# Shaping a minibinder against acetolactate synthase

A phenylalanine projects from a strand of acetolactate synthase, our target, with a tryptophan nearby and charged side chains around them. Across this surface lies a helical minibinder of 91 residues. All structures and binding changes described here are computational predictions, not laboratory observations.

Target sequence: MKLAAALVLAATPALAIDVPSGQPVDLQEVLVDEIGAETWLRFRFTAPQIARDGGHIGHAQAGPDMAFLCDTLVIPYMAQYALAGDMIVISLADRVTEFGAVDPDATQFFEAFRVNGDTCIWEAL

Starting binder: SLLAEAFRLIKRLISKHPKSESDLEKLLKYILKIKKKFSKSGDDDVDEFLSQILDTVFDKISSRNDFFDFDPDEFLKYLEEIYDVYKKKEE

In silico complex, binder last:
Amino acid sequence: MKLAAALVLAATPALAIDVPSGQPVDLQEVLVDEIGAETWLRFRFTAPQIARDGGHIGHAQAGPDMAFLCDTLVIPYMAQYALAGDMIVISLADRVTEFGAVDPDATQFFEAFRVNGDTCIWEAL
Amino acid sequence: SLLAEAFRLIKRLISKHPKSESDLEKLLKYILKIKKKFSKSGDDDVDEFLSQILDTVFDKISSRNDFFDFDPDEFLKYLEEIYDVYKKKEE
């Protein structure tokens, strides 16, 4: 019986998240996935200012924002909820996107980090 | 262009007809490596294209699904549709 409950922590922490670009970001959901022998934690955020239409945040600013989120929000979140993970994936989408749905009009940025103690390591190129 | 290069690489991988969950796990990791390589280019279209593809692959292999359901031919069709969106943005 395969009931790894996908613990969707639809937590709405009313946190003022200060990322380097100054853009607003909100945590949408956290997913726990087993990929091979590893545990991957996927943190899905919304960030309306990355939209190609009407927004102004591109990859050059969103990349550092995601690294900052990993170190300053995700690592403490893991400690608070006793979550273990080998890899952290952070995604930004300009709007709420449904799990499993394809939305080609949504703008999305995506980054993966390896956890090393209390630090996120941008996986090597 | 870098977008066309990324598209051809991913199309080649999917054309090998990955069918198992293990195949998609390998595909996910390889696309992540490609994205990190191209991230230094500063090309937002390539990065967004790869991010869309990654999001779709992740959802297919996610533990949130009760069973694995992946059709490589359907995915190739989706890949071409997304590529056309970003190709038009380059023009």

The binder's second helix runs past the target's Trp40, Glu111 and Trp122. Its third crosses target His59, Phe110 and Arg42, the following loop meets target Asp33 and Phe99, and its fourth helix reaches target Pro104. We compare each variant with the current lead, initially the starting binder.

## Along the target's strands

Which should bind more strongly, the starting binder or a variant with Lys35Arg, Lys36Arg and Ile82Glu? The starting binder, by a wide predicted margin. Both binder lysines form salt bridges with target Glu111, whereas here Arg35 turns toward target His59 and Arg36 bonds to the backbone of target Glu123. Binder position 82 also leaves target Pro104. Lost charge pairing may contribute, but no mutation is tested alone.

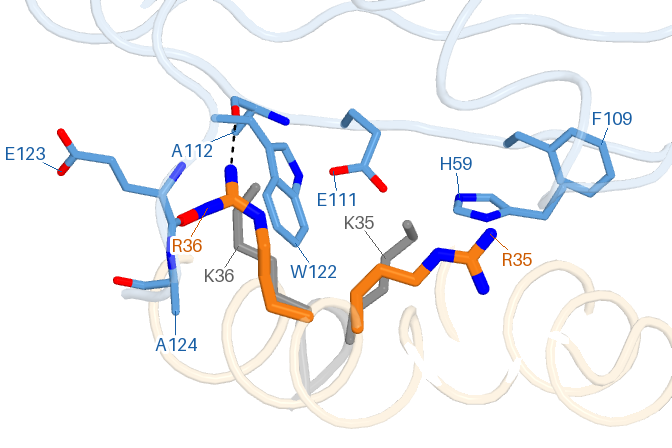
Lys35Arg and Lys36Arg, with old side chains gray, new ones orange, and target residues including His59, Glu111 and Trp122 blue. Dashes in these pictures mark polar contacts in a single prediction; the text counts only contacts that most of the models share.

Do Phe58Tyr, Ser63Ala and Glu81Arg make a better or a worse binder? Neither; predicted binding stays comparable. On the third helix, Tyr58 retains most of the aromatic packing and adds a hydrogen bond to target Asp33. In the binder's loop, Ala63 gives up bonds to target Asp33 and Glu34, while binder Arg81 reaches target Pro104. Gains and losses may cancel, and the lead is unchanged.

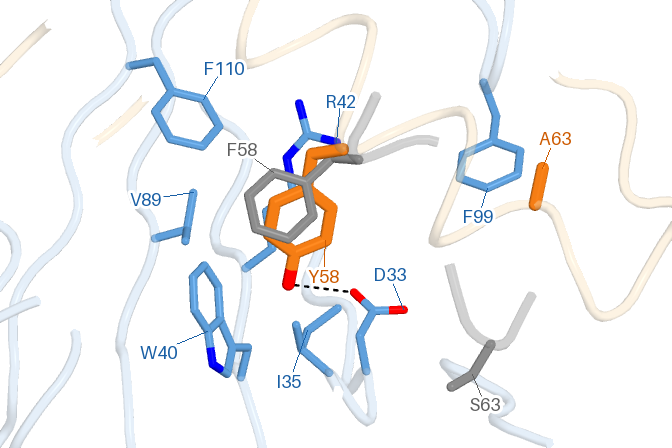
Phe58Tyr and Ser63Ala beside target Asp33, Trp40 and Phe99.

How does a variant with Lys37Ile, Ser62His and Arg64Val compare in affinity? It is predicted to fall far short. Binder position 37 makes no steady contact either way, and His62 preserves the hydrogen bond to target Asp33. The likelier cost is at binder position 64, where valine loses arginine's salt bridge to target Glu29 and its packing against Phe99.

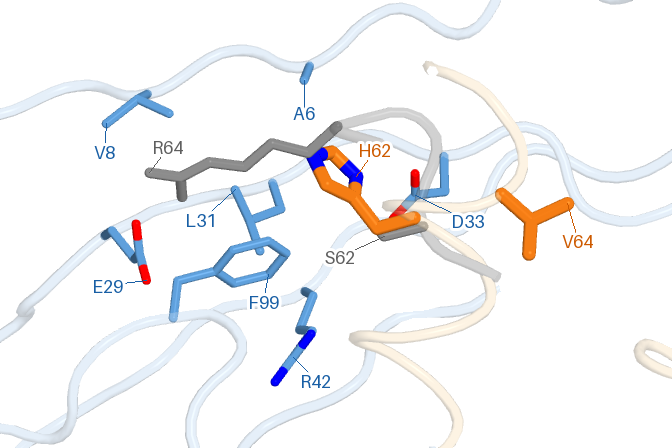
Ser62His and Arg64Val near target Glu29, Asp33 and Phe99.

Would Lys35Gln, Lys37Arg and Glu48Gln change binding? Essentially no, the model says, so the lead stands. The binder's neutral glutamines give up salt bridges to target Glu111 and Arg52, while its Arg37 stays off the interface. The binder shifts, and its Gln48 and Ser51 bond to the backbone of target Gln108, perhaps compensating.

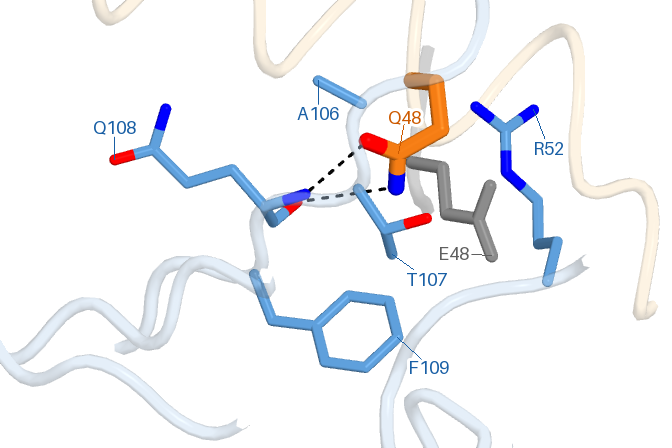
Glu48Gln beside target Arg52, Thr107 and Gln108.

## The third helix and its neighbours

Where would you rank Asp47Met, Ser51Asp and Phe58Tyr against the current lead? This variant is predicted to bind more strongly. Binder Met47 stays against target His59 while removing a negative charge near target Glu111. Binder Asp51 adds a hydrogen bond to His59, and binder Tyr58 adds one to target Asp33. Less repulsion and better polar pairing plausibly work together, and all three mutations carry forward.

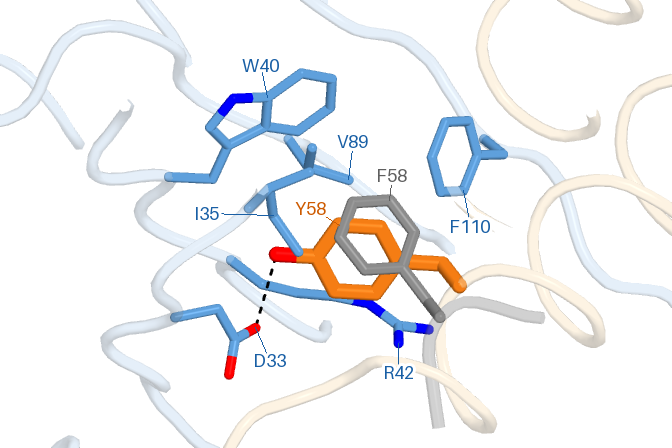
Phe58Tyr among target Asp33, Trp40, Arg42 and Phe110.

Is the binder better or worse with Glu25Asn, Asp59Gly and Ser62Asp? Worse, by prediction. Binder position 25 loses its bond to the backbone of target Gly36, and glycine at 59 removes a salt bridge to target Arg42. Where binder Ser62 bonds to target Asp33, aspartate sets two negative charges side by side. Each change could cost something.

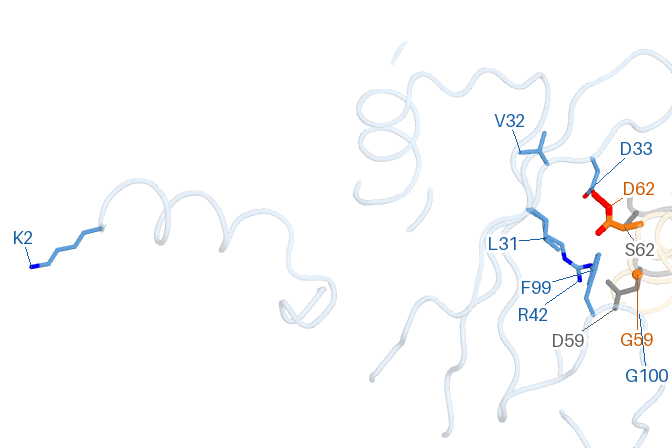
Asp59Gly and Ser62Asp near target Asp33, Arg42 and Phe99.

How does affinity fare with Leu32Phe, Ser62Asp and Val85Ile? Computed affinity falls below the current lead's. On the second helix, Phe32 reaches target Val89 and Phe110 but leaves Leu125, and binder position 85 loses touch with target Arg52. Binder Asp62 now pairs with target Arg42 yet still sits near Asp33, so repulsion remains a suspect.

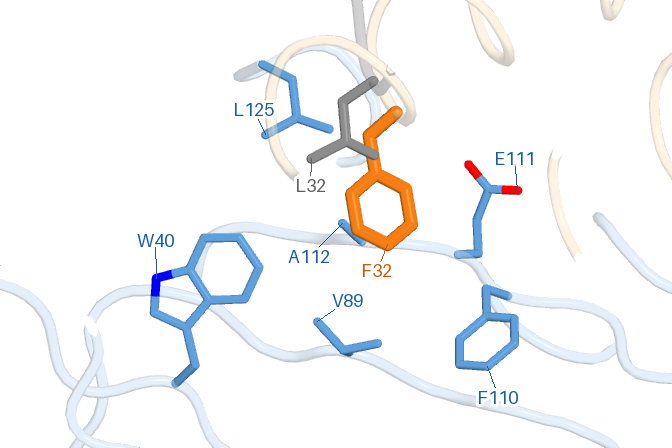
Leu32Phe among target Val89, Phe110, Ala112 and Leu125.

Would Ser39Arg, Ser63Ala and Glu81Arg make any difference? Practically none is predicted, and they are not kept. Binder Arg39 gains a salt bridge to target Glu111. Binder Ala63 retains its backbone bond to target Asp33 but loses the bond to Glu34, and either side chain at binder position 81 rests on target Pro104. An added salt bridge need not improve the whole.

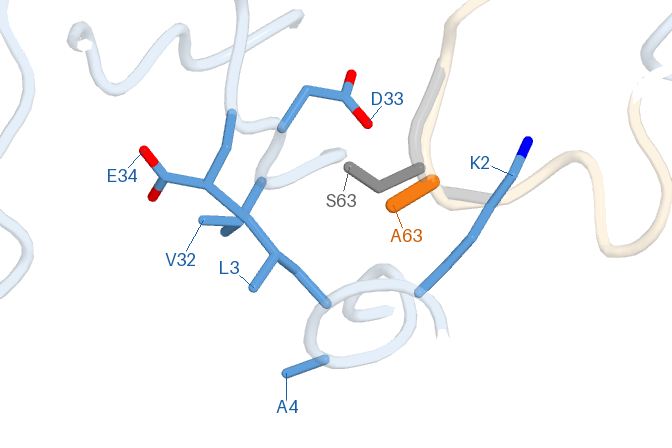
Ser63Ala beside target Ala4, Asp33 and Glu34.

Which holds the target more tightly, the current lead or a variant with Glu21Gly, Asp51Ser and Tyr78Arg? The model favors the lead. Restoring serine at binder position 51 keeps the bond to target Phe110's backbone but drops the one to His59, while binder Arg78 loses tyrosine's contact with target Pro104. Binder position 21 lies off the interface, although glycine could loosen its helix.

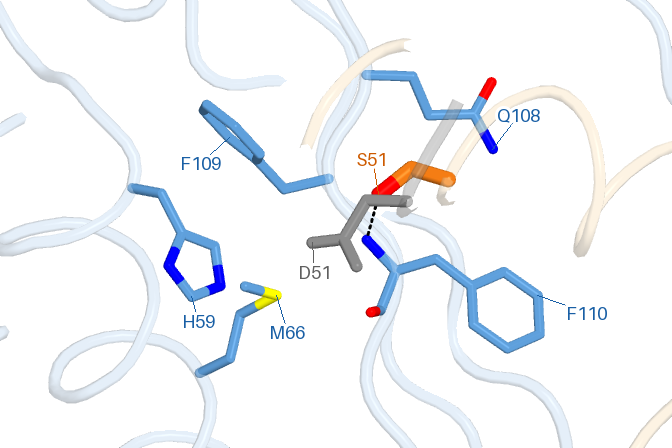
Asp51Ser near target His59, Phe109 and Phe110.

Do Leu54Ala, Tyr58Thr and Glu81Tyr help or harm? They give a much worse predicted binder. Binder Tyr58 lies against target Ile35, Trp40, Arg42 and Phe110 and bonds to Asp33; threonine abandons all of these and touches only Phe99. Binder Ala54 still meets target Phe110, and Tyr81 merely grazes target Pro104. Removing the ring at 58 is probably the main cost, though it is not isolated.

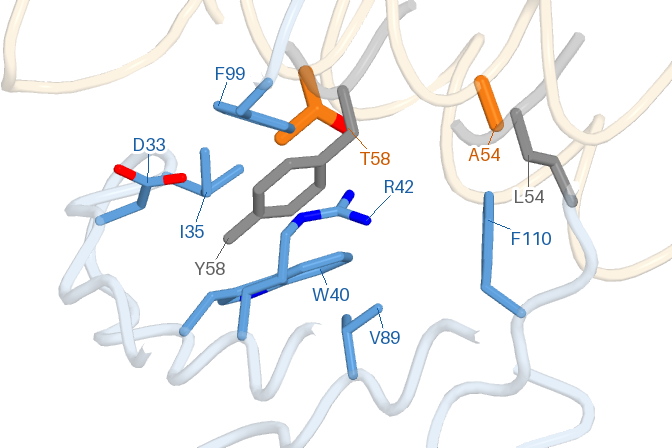
Leu54Ala and Tyr58Thr among target Trp40, Arg42 and Phe110.

## The flanks near target Trp122 and His59

How does a variant with Lys36Arg, Thr56Val and Val85Ile measure up? It outperforms the current lead in predicted affinity. In that lead, Lys36 simply rests against target Trp122 and Ala124; arginine, with its broad hydrogen-bonding tip, pairs with Glu111 and bonds to the backbones of Ala112 and Trp122. Binder Val56 settles against target Val102, and Ile85 spans target Arg52 and Pro104. All three carry forward. Two of them also appear in earlier losing variants, so the accompanying mutations seem to matter.

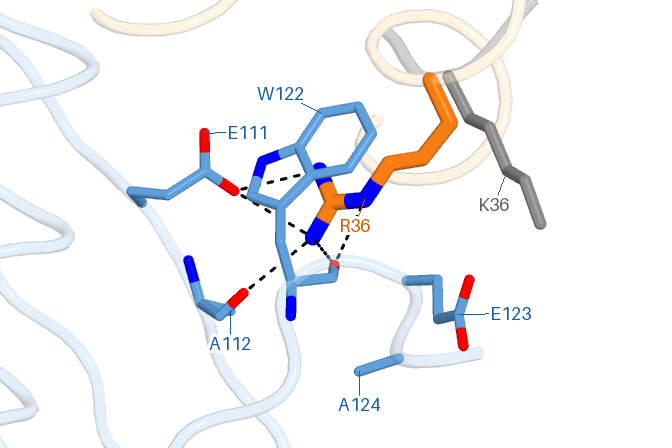
Lys36Arg beside target Glu111, Ala112 and Trp122.

Would Glu48Asp, Leu54Val and Glu81Gly alter binding? Yes, it is expected to weaken. The shorter binder Asp48 gains a salt bridge to target Arg52 and still bonds to His59, but loses glutamate's packing against His59 and Phe109. Binder Val54 stays on target Phe110, while Gly81 leaves target Pro104. All three replacements also tend to suit helices less well, which may add to the loss.

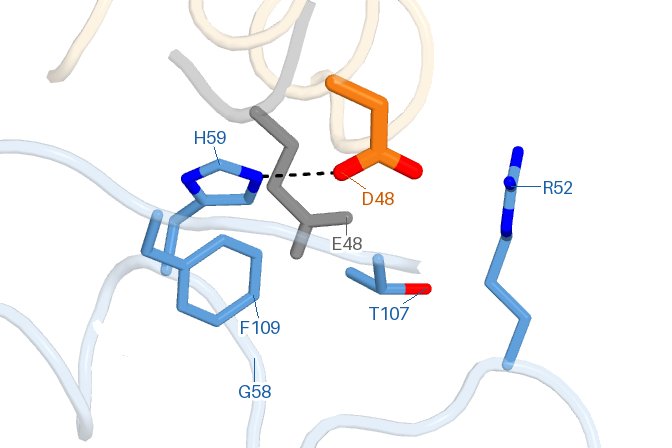
Glu48Asp near target Arg52, His59 and Phe109.

Which ranks higher, the current lead or a variant with Leu32Ile, Glu48Gln and Asp59Tyr? The lead is modelled as stronger. Binder Ile32 trades target Ala112 for Trp40, and binder Gln48 lets go of target His59. Tyrosine at binder position 59 still touches target Phe99 and Gly100 but lacks the charge to pair with Arg42, suggesting that packing alone does not replace aspartate here.

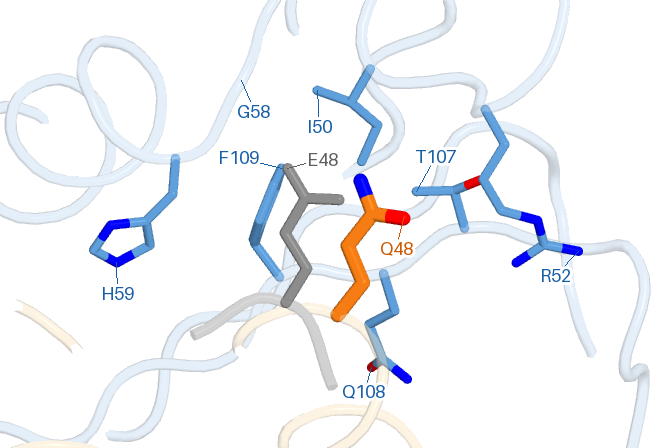
Glu48Gln among target His59, Thr107 and Phe109.

## Across the site from target His59 to Asp33

Do Met47Gly, Gln52Arg and Tyr58Phe leave us a better or a worse binder? A far worse one, computationally. Binder Gly47 hardly reaches target His59, and binder Phe58 keeps its packing but cannot bond to target Asp33. The binder's new Arg52 finds backbone partners, yet approaches the target's own Arg52. Lost contacts and charge repulsion may compound one another.

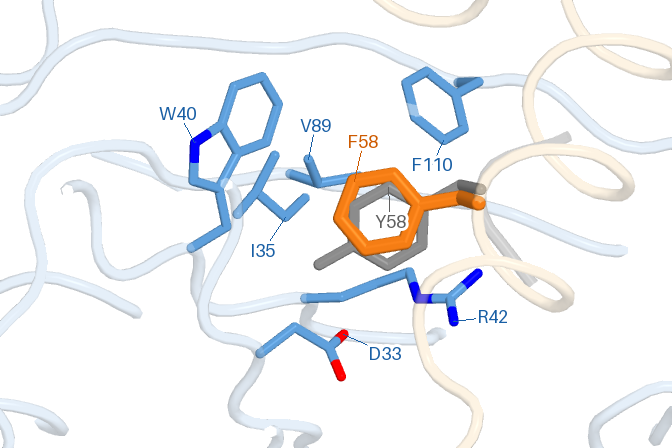
Tyr58Phe beside target Asp33, Trp40 and Phe110.

How does affinity compare after Lys35Arg, Glu48Arg and Asp51Leu? It is predicted to fall far below the current lead's. In the lead, Lys35 pairs with target Glu111, while Glu48 and Asp51 both bond to target His59. Disturbing that polar arrangement could be costly, but the variant cannot be placed reliably, so its contacts offer no explanation.

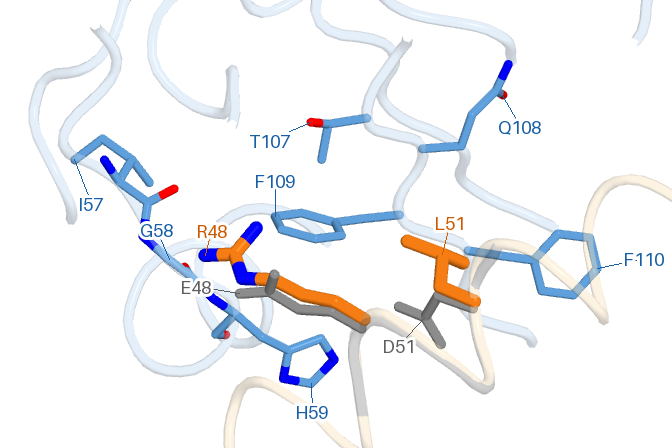
Glu48Arg and Asp51Leu, overlaid on the current lead's pose, near target His59, Phe109 and Phe110.

Would the binder behave differently with Arg36Lys, Tyr58Phe and Ser62Asp? Yes, its predicted binding is weaker. Binder Lys36 touches only target Ala124, giving up arginine's salt bridge and backbone bonds. Binder positions 58 and 62 both lose hydrogen bonds to target Asp33. Binder Asp62 pairs with target Arg42, but binder Asp55 and Asp59 lose that partner, suggesting competition among the acids.

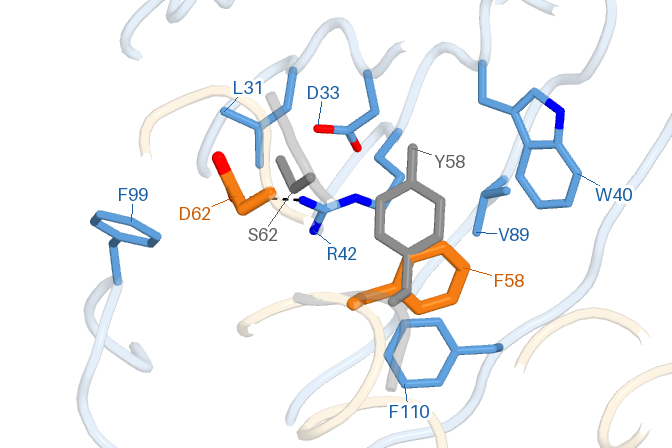
Tyr58Phe and Ser62Asp near target Asp33, Arg42 and Phe99.

## The whole interface

The best design overall carries Lys36Arg, Asp47Met, Ser51Asp, Thr56Val, Phe58Tyr and Val85Ile. It is predicted to bind more strongly than the starting binder, with a confidently modelled interface.

Final binder: SLLAEAFRLIKRLISKHPKSESDLEKLLKYILKIKRKFSKSGDDDVMEFLDQILDVVYDKISSRNDFFDFDPDEFLKYLEEIYDIYKKKEE

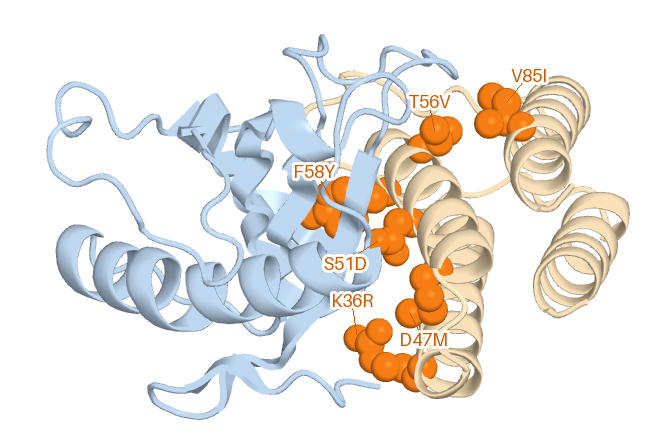
The final complex, with the target pale blue, the binder pale orange and side chains that differ from the start as orange spheres.

So what does this target want? Because mutations come in groups, preferences at single positions remain inferences. At the centre, the predictions favor an aromatic ring at binder position 58 against target Trp40 and Phe110, preferably tyrosine, which also bonds to Asp33. Around it they favor binder Leu54 on target Phe110, binder Asp55 and Asp59 facing target Arg42, and binder Met47, Glu48 and Asp51 gathered at target His59.

At the edges, they favor binder Lys35 and Arg36 opposite target Glu111, a neutral Ser62 beside target Asp33, and Arg64 reaching target Glu29. Nonpolar side chains at binder positions 56 and 85 suit target Val102 and Pro104.

The predictions disfavor variants that put like charges together, as binder Asp62 and Arg52 do, or that replace contacting helix residues with glycine. Both variants with arginine at binder position 35 also fare poorly. The favored designs keep the central packing and add polar partners matched to the target around it.